# Swapping Side Chains on a Nanobody Against Ribosomal Protein bS20

The surface this nanobody covers is a largely acidic patch where two helices meet through a short loop, with a lysine and a leucine from the target's C-terminal end alongside. It belongs to small ribosomal subunit protein bS20 from Actinomycetes. Every structure and outcome here is a computational prediction rather than a measurement.

Target sequence: MFEAPPLSSHEWPGERARTPTADQKDTQFDMANIKSQIKRNKQNEKAHERNKAVKTALKSAVRKFREAAETGDKETALEAGRLAAKKLDKAVSKGVIHKNQAANRKSAIAKKAASL

Starting nanobody: DVQLVESGGGLVQPGGSLRLSCAASGFTFSDYVMSWFRQAPGKEREFIGAISSSGGFAYYAVSEKGRFTISRDNSKNTLYLQMNSLRPEDTAVYYCAARERGADGRGEGYIKYWGQGTLVTVSS

Computed backbone of the complex, before any changes:
Amino acid sequence: MFEAPPLSSHEWPGERARTPTADQKDTQFDMANIKSQIKRNKQNEKAHERNKAVKTALKSAVRKFREAAETGDKETALEAGRLAAKKLDKAVSKGVIHKNQAANRKSAIAKKAASL
Amino acid sequence: DVQLVESGGGLVQPGGSLRLSCAASGFTFSDYVMSWFRQAPGKEREFIGAISSSGGFAYYAVSEKGRFTISRDNSKNTLYLQMNSLRPEDTAVYYCAARERGADGRGEGYIKYWGQGTLVTVSS
Repeated sequence: MFEAPPLSSHEWPGERARTPTADQKDTQFDMANIKSQIKRNKQNEKAHERNKAVKTALKSAVRKFREAAETGDKETALEAGRLAAKKLDKAVSKGVIHKNQAANRKSAIAKKAASL
Repeated sequence: DVQLVESGGGLVQPGGSLRLSCAASGFTFSDYVMSWFRQAPGKEREFIGAISSSGGFAYYAVSEKGRFTISRDNSKNTLYLQMNSLRPEDTAVYYCAARERGADGRGEGYIKYWGQGTLVTVSS
């Protein structure tokens, strides 16, 4: 047994002859990959549906703020703006949106609210 | 040329109802917040309410809560005012108005286009 770094089938004899175990490894990788991909796809679908619901609620909250502000209903607009900002912070906490995205949106809401 | 033409005014008995229309032309109606104002004889013109450009939100002056409903149909370029439980104090010339884009105020200083008005008379 040699103390050289493991040759790992790889460095100098750089190019090795094809190994007969490739078929078995390919079969094992195919089966494990299929099972892993099915599980991963199911988890991805669940995360996607949760994130979609959060994003839809964000869009609705920001739209309510914008439309109330547009009409001049200051009281409704200020309350809707507070709620939208709260939902933005919560969406960051849930990892649905980046903190910079939330900060930019909150700043725009605050600036518009201050002009009312 | 921009036009806002109100219609549906007339004589109505106290307790009655009336629906005003405002036909818009010459601008992209769906981009504008629309408002109703009125001016009673000898008084300053007063704000009644406004509706968002999409029609999804309407705001009303406190004194008119519950009696008046503002709506719009962007496919017909038309603004509406439904007035119920009318009183002699509602006698006025009613104006539709388009707010300057990007303005958030309710007052006359934020209005870009005015209609000519329609007279509503509520007999006592």

Numbering is sequential along each chain, not an antibody scheme. Each trial swaps residues in the binding loops (CDRs) of the current lead, the best design so far.

## Trial 1: Ser53Gly and Asp104Ile

Problem: Ser53 in CDR2 hydrogen-bonds to target Glu70. Asp104 in CDR3 forms a salt bridge with target Lys112 and touches target Leu116. Is predicted binding worse or better with Ser53Gly and Asp104Ile?

Solution: Worse, and no reliable binding position emerges. Losing the hydroxyl, the charge or both may be responsible.

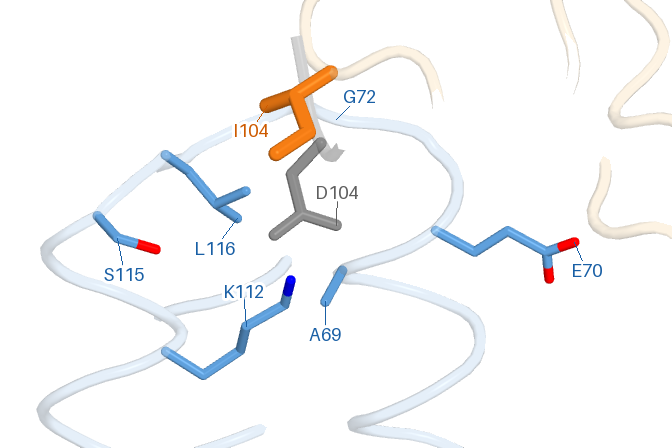
Asp104Ile near target Lys112 and Leu116, with the old side chain gray, the new one orange and target residues blue. Throughout, dashed lines are the polar contacts of just the one model drawn; the text follows the consensus of the predictions, so the two can differ.

## Trial 2: Ser53Asn and Arg99His

Problem: Binder Ser53 bonds to target Glu70, while Arg99 in CDR3 hydrogen-bonds to the backbone of target Glu70 and Thr71. Is binding preserved with Ser53Asn and Arg99His?

Solution: No, it is predicted to fall sharply, and the binder's placement is uncertain. Histidine may be too short, or asparagine too bulky.

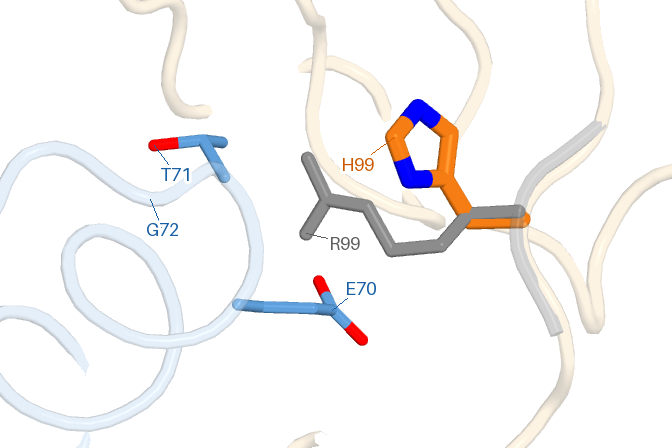
Arg99His, overlaid on the earlier design's pose, near target Glu70 and Thr71.

## Trial 3: Arg106Tyr

Problem: Arg106 in CDR3 rests against target Gly72. Does Arg106Tyr improve, impair or maintain binding?

Solution: It is predicted to improve binding, and this variant becomes the current lead. Tyrosine hydrogen-bonds to the backbone of target Ala69 and covers target Thr71, Gly72 and Leu116. Binder Tyr59 gains contact with target Thr71, while binder Arg99 loses its hold there and binder Asp104 loses its salt bridge. The ring's broader fit seems to outweigh those losses.

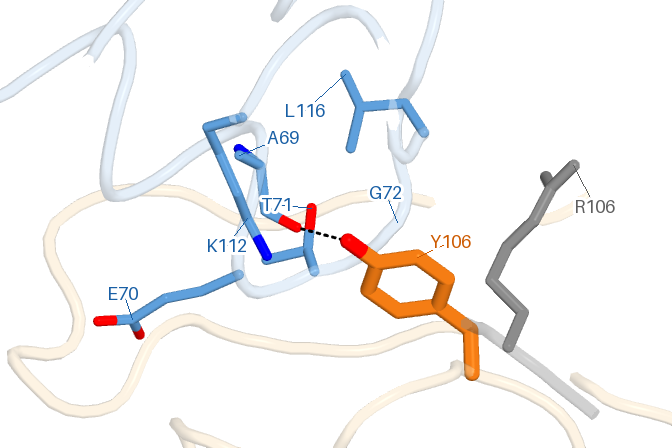
Arg106Tyr beside target Ala69, Thr71, Gly72 and Leu116.

## Trial 4: Phe57Ile and Tyr59Asn

Problem: In CDR2, Phe57 spans target Glu67, Ala68, Thr71, Asp73 and Thr76, and Tyr59 lies along target Thr71 to Asp73. Is predicted binding up, down or flat after Phe57Ile and Tyr59Asn?

Solution: Far down. Isoleucine reaches only target Glu67 and Ala68, while asparagine bonds to the backbone of target Thr71 and touches target Asp73. That bond probably cannot replace the surface the two rings cover.

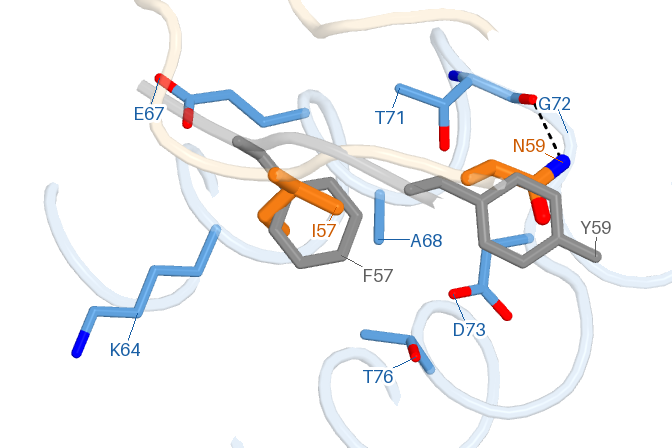
Phe57Ile and Tyr59Asn facing target Glu67, Thr71, Asp73 and Thr76.

## Trial 5: Val33Lys

Problem: Val33 in CDR1 sits against target Glu70. Is predicted binding worse or better with Val33Lys?

Solution: Much worse, with no dependable model of the complex. Lysine complements glutamate in charge, but its long chain may not fit here.

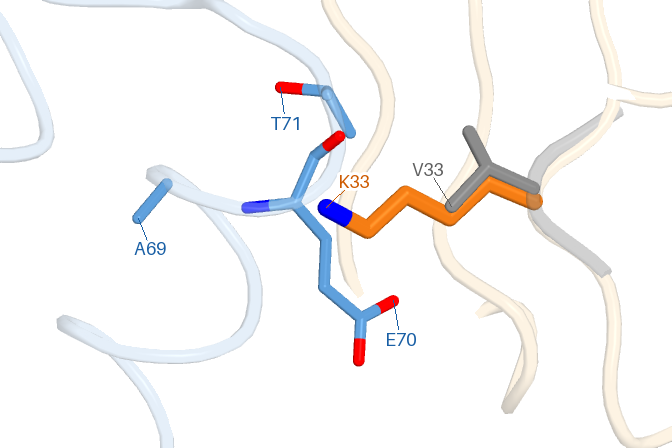
Val33Lys, overlaid on the earlier pose, near target Ala69, Glu70 and Thr71.

## Trial 6: Val33Asn

Problem: The current lead still has Val33 touching target Glu70. Does binding survive Val33Asn?

Solution: No, a large loss is predicted, and the binder cannot be placed reliably. Asparagine is near valine in size but polar and branched farther out, so it may fill the space poorly.

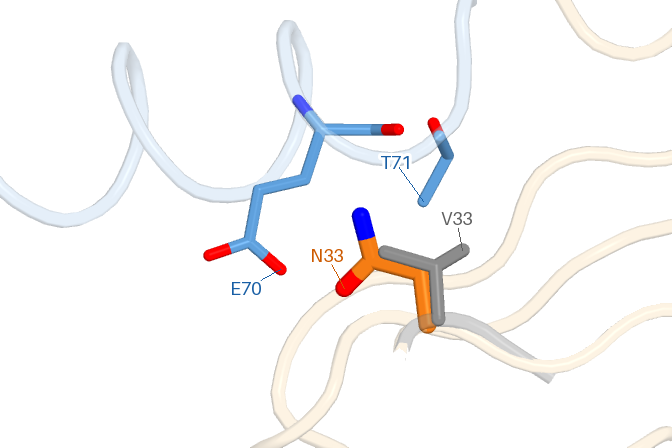
Val33Asn, overlaid on the earlier pose, near target Glu70 and Thr71.

## Trial 7: Val33Tyr

Problem: Binder Val33 offers target Glu70 a compact, nonpolar surface. Estimate whether Val33Tyr improves, impairs or maintains binding.

Solution: It is expected to impair binding severely. No trustworthy arrangement emerges, so crowding by the ring is only an inference.

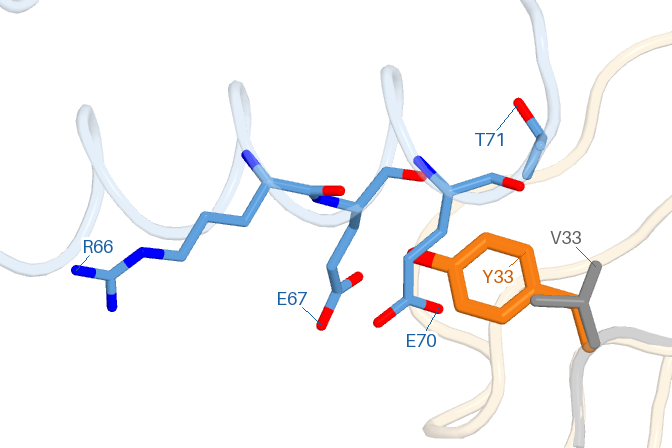
Val33Tyr, overlaid on the earlier pose, near target Arg66, Glu67 and Glu70.

## Trial 8: Ile111Tyr

Problem: Ile111 in CDR3 makes no consistent contact with the target. Up, down or flat: predicted binding after Ile111Tyr?

Solution: Up, and the swap joins the current lead. Tyrosine has no steady contact either, though binder Phe57 gains a backbone hydrogen bond with target Glu67. The contacts do not clearly explain the gain; an effect on loop shape is possible.

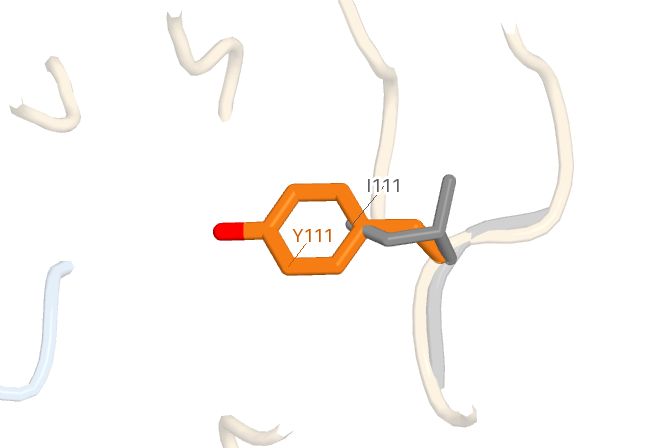
Ile111Tyr, with no target residue close enough to draw.

## Trial 9: Val33Tyr with Tyr111 in place

Problem: Val33 also touches target Glu70 in the updated lead. Is predicted binding worse or better with Val33Tyr in this setting?

Solution: Far worse, again without a reliable placement. The change in CDR3 apparently makes no room for a ring here.

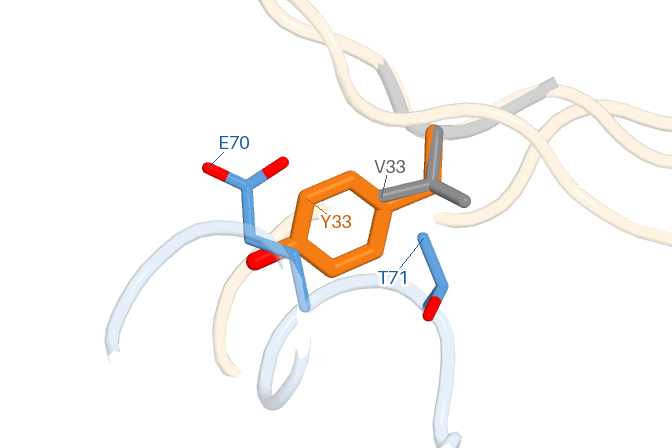
Val33Tyr, overlaid on the earlier pose, near target Glu70 and Thr71.

## Trial 10: Ser52Gly and Tyr106Leu

Problem: Ser52 in CDR2 hydrogen-bonds to target Glu67. Binder Tyr106 bonds to the backbone of target Ala69 and covers target Thr71, Gly72 and Leu116. Is binding preserved with Ser52Gly and Tyr106Leu?

Solution: No, predicted binding drops steeply and the complex becomes uncertain. Each swap removes a bonding hydroxyl, so either or both could be responsible.

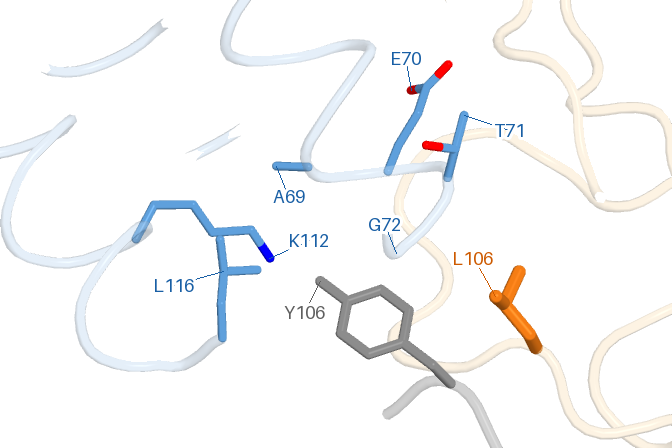
Tyr106Leu near target Ala69, Thr71, Gly72 and Leu116.

## Trial 11: Val33Ala

Problem: Val33Ala trims the binder side chain that meets target Glu70. Does it improve, impair or maintain binding?

Solution: It is predicted to impair binding greatly. Alanine still touches target Glu70, and binder Ala103 gains a backbone hydrogen bond with target Lys112. However, binder Phe57 loses its backbone bond, and binder Arg101 and Tyr106 part from target Glu70 and Thr71, respectively. Valine's bulk may keep the surrounding interface aligned.

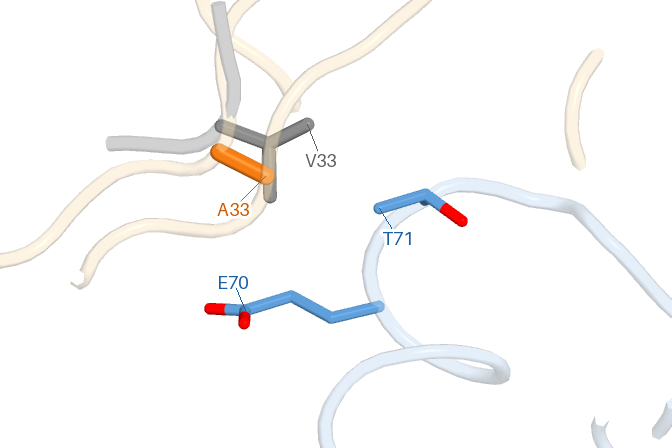
Val33Ala beside target Glu70 and Thr71.

## Trial 12: Tyr59His

Problem: Binder Tyr59 lies along target Thr71, Gly72 and Asp73. Is predicted binding up, down or flat after Tyr59His?

Solution: Flat, so the current lead keeps tyrosine. Histidine touches only target Asp73 but hydrogen-bonds to it, plausibly offsetting the smaller footprint.

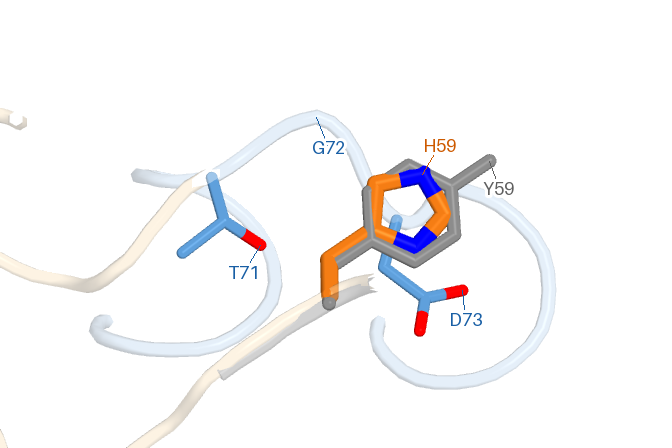
Tyr59His beside target Thr71, Gly72 and Asp73.

## Trial 13: Phe57Thr

Problem: Binder Phe57 bridges the two helices, from target Glu67 to Thr76. Is predicted binding worse or better with Phe57Thr?

Solution: Worse. Threonine touches only target Glu67, and the backbone hydrogen bond disappears. It is probably too small to span this surface.

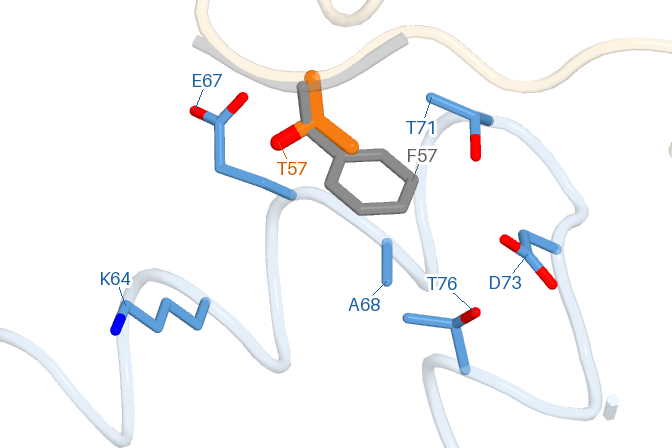
Phe57Thr facing target Glu67, Ala68, Asp73 and Thr76.

## Trial 14: Phe57His and Glu100Asp

Problem: Binder Phe57 covers target Glu67, Ala68, Thr71, Asp73 and Thr76, whereas Glu100 in CDR3 has no lasting target contact. Is binding preserved with Phe57His and Glu100Asp?

Solution: It is predicted to be preserved and improved, and both swaps enter the current lead. Histidine covers the same residues, lacking the backbone bond with target Glu67 but hydrogen-bonding to target Asp73. A polar ring plausibly suits this acidic patch, though binder Asp100, also without steady contact, could contribute indirectly.

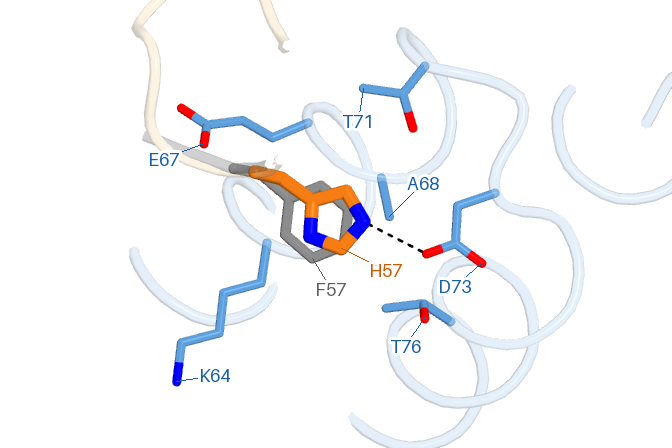
Phe57His facing target Glu67, Thr71, Asp73 and Thr76.

## Trial 15: Ser53Arg

Problem: Binder Ser53 holds target Glu70 through backbone and side-chain hydrogen bonds. Estimate whether Ser53Arg improves, impairs or maintains binding.

Solution: It is expected to impair binding. Arginine keeps the backbone bond and forms a salt bridge with target Glu70, which gains contact with binder Ser52 but loses binder Arg101. A short hydroxyl may hold this glutamate better than a flexible, charged chain does.

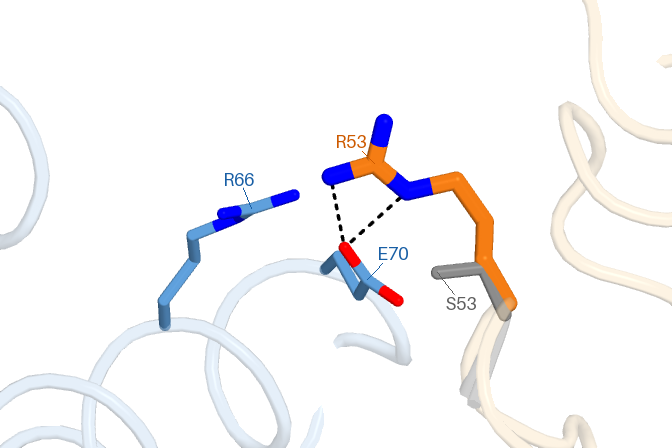
Ser53Arg near target Arg66 and Glu70.

## Trial 16: Ile51Pro and Arg99Lys

Problem: Ile51 in CDR2 just grazes target Thr71, and binder Arg99 bonds to the backbone of target Glu70. Up, down or flat: predicted binding after Ile51Pro and Arg99Lys?

Solution: Far down. Proline remains marginal, lysine finds no steady partner, and binder Val33, Ala50 and Tyr59 lose contacts with target Glu70 or Thr71. New polar links from binder Arg101 and Tyr106 do not compensate. Proline may distort CDR2, lysine may miss arginine's bonding geometry, or both.

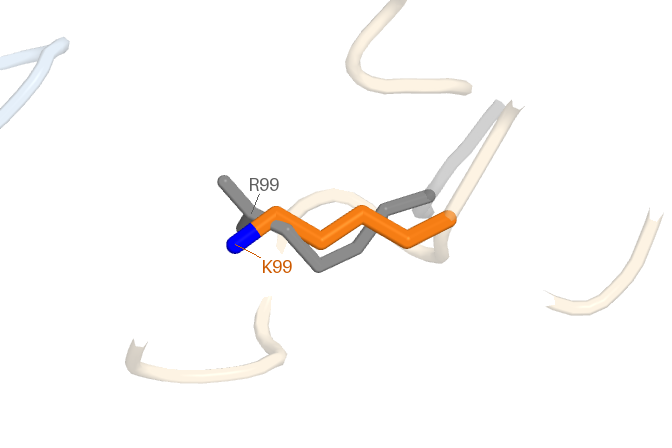
Arg99Lys, with the old binder overlaid on the new pose and no target residue close enough to draw.

## Trial 17: Val33Thr and Gly56Arg

Problem: Binder Val33 leans on target Glu70, and Gly56 in CDR2 only brushes target Glu67. Is predicted binding worse or better with Val33Thr and Gly56Arg?

Solution: Neither; it is about the same, and the current lead stays. Threonine, shaped like valine, hydrogen-bonds to target Glu70. Arginine forms a salt bridge with target Glu67 but lies against the like-charged target Arg63. Attraction and repulsion may cancel, or one swap may mask the other.

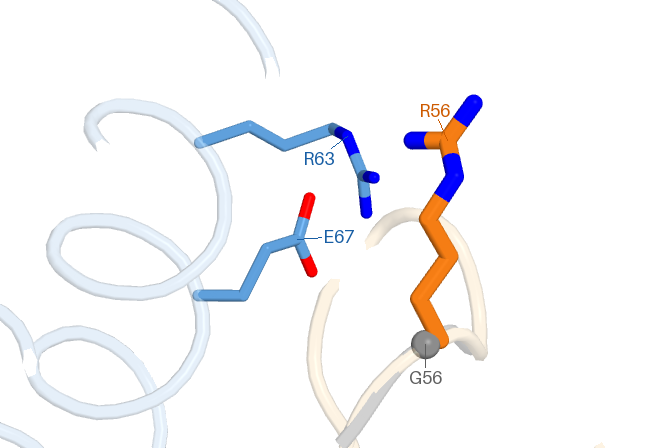
Gly56Arg near target Arg63 and Glu67.

## The final design

The best design carries Arg106Tyr, Ile111Tyr, Phe57His and Glu100Asp. It is predicted to bind far better than the start, with a confidently modelled interface.

Final sequence: DVQLVESGGGLVQPGGSLRLSCAASGFTFSDYVMSWFRQAPGKEREFIGAISSSGGHAYYAVSEKGRFTISRDNSKNTLYLQMNSLRPEDTAVYYCAARDRGADGYGEGYYKYWGQGTLVTVSS

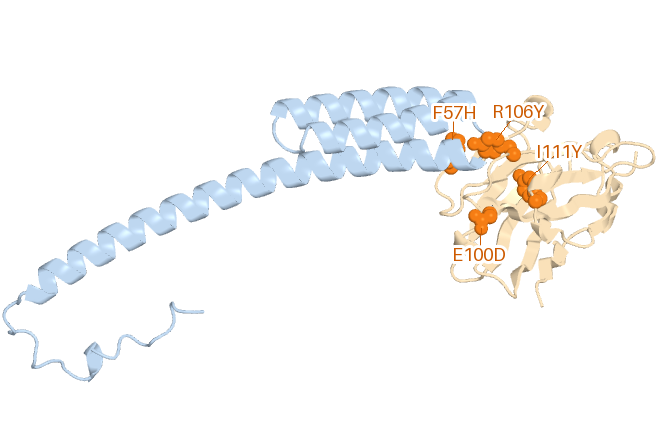
The final complex, with the target pale blue, the binder pale orange and side chains that differ from the start as orange spheres.

## What this target wants from a binder

The predictions favor a close fit around target Glu67, Glu70 and Thr71. On the binder, that means small serines at 52 to 54, Ala50 against the threonine, Arg99 reaching the target backbone and a compact, branched residue at 33. Valine serves there, and threonine appears tolerated, at least alongside Arg56.

They also favor hydrogen-bonding rings around the target's loop: tyrosine at binder position 106, tyrosine or histidine at 59, and histidine at 57, tested only together with Asp100. Tyrosine at 111 seems to help indirectly.

The predictions argue against long, bulky or tiny residues and asparagine at 33, and against removing the ring at 57. Replacing binder Arg99 or Tyr106 also fares poorly, though only paired swaps test this. Although the patch is acidic, adding a positive side chain at binder position 33 or 53 lowers predicted binding, which suggests that fit matters more there than opposite charge.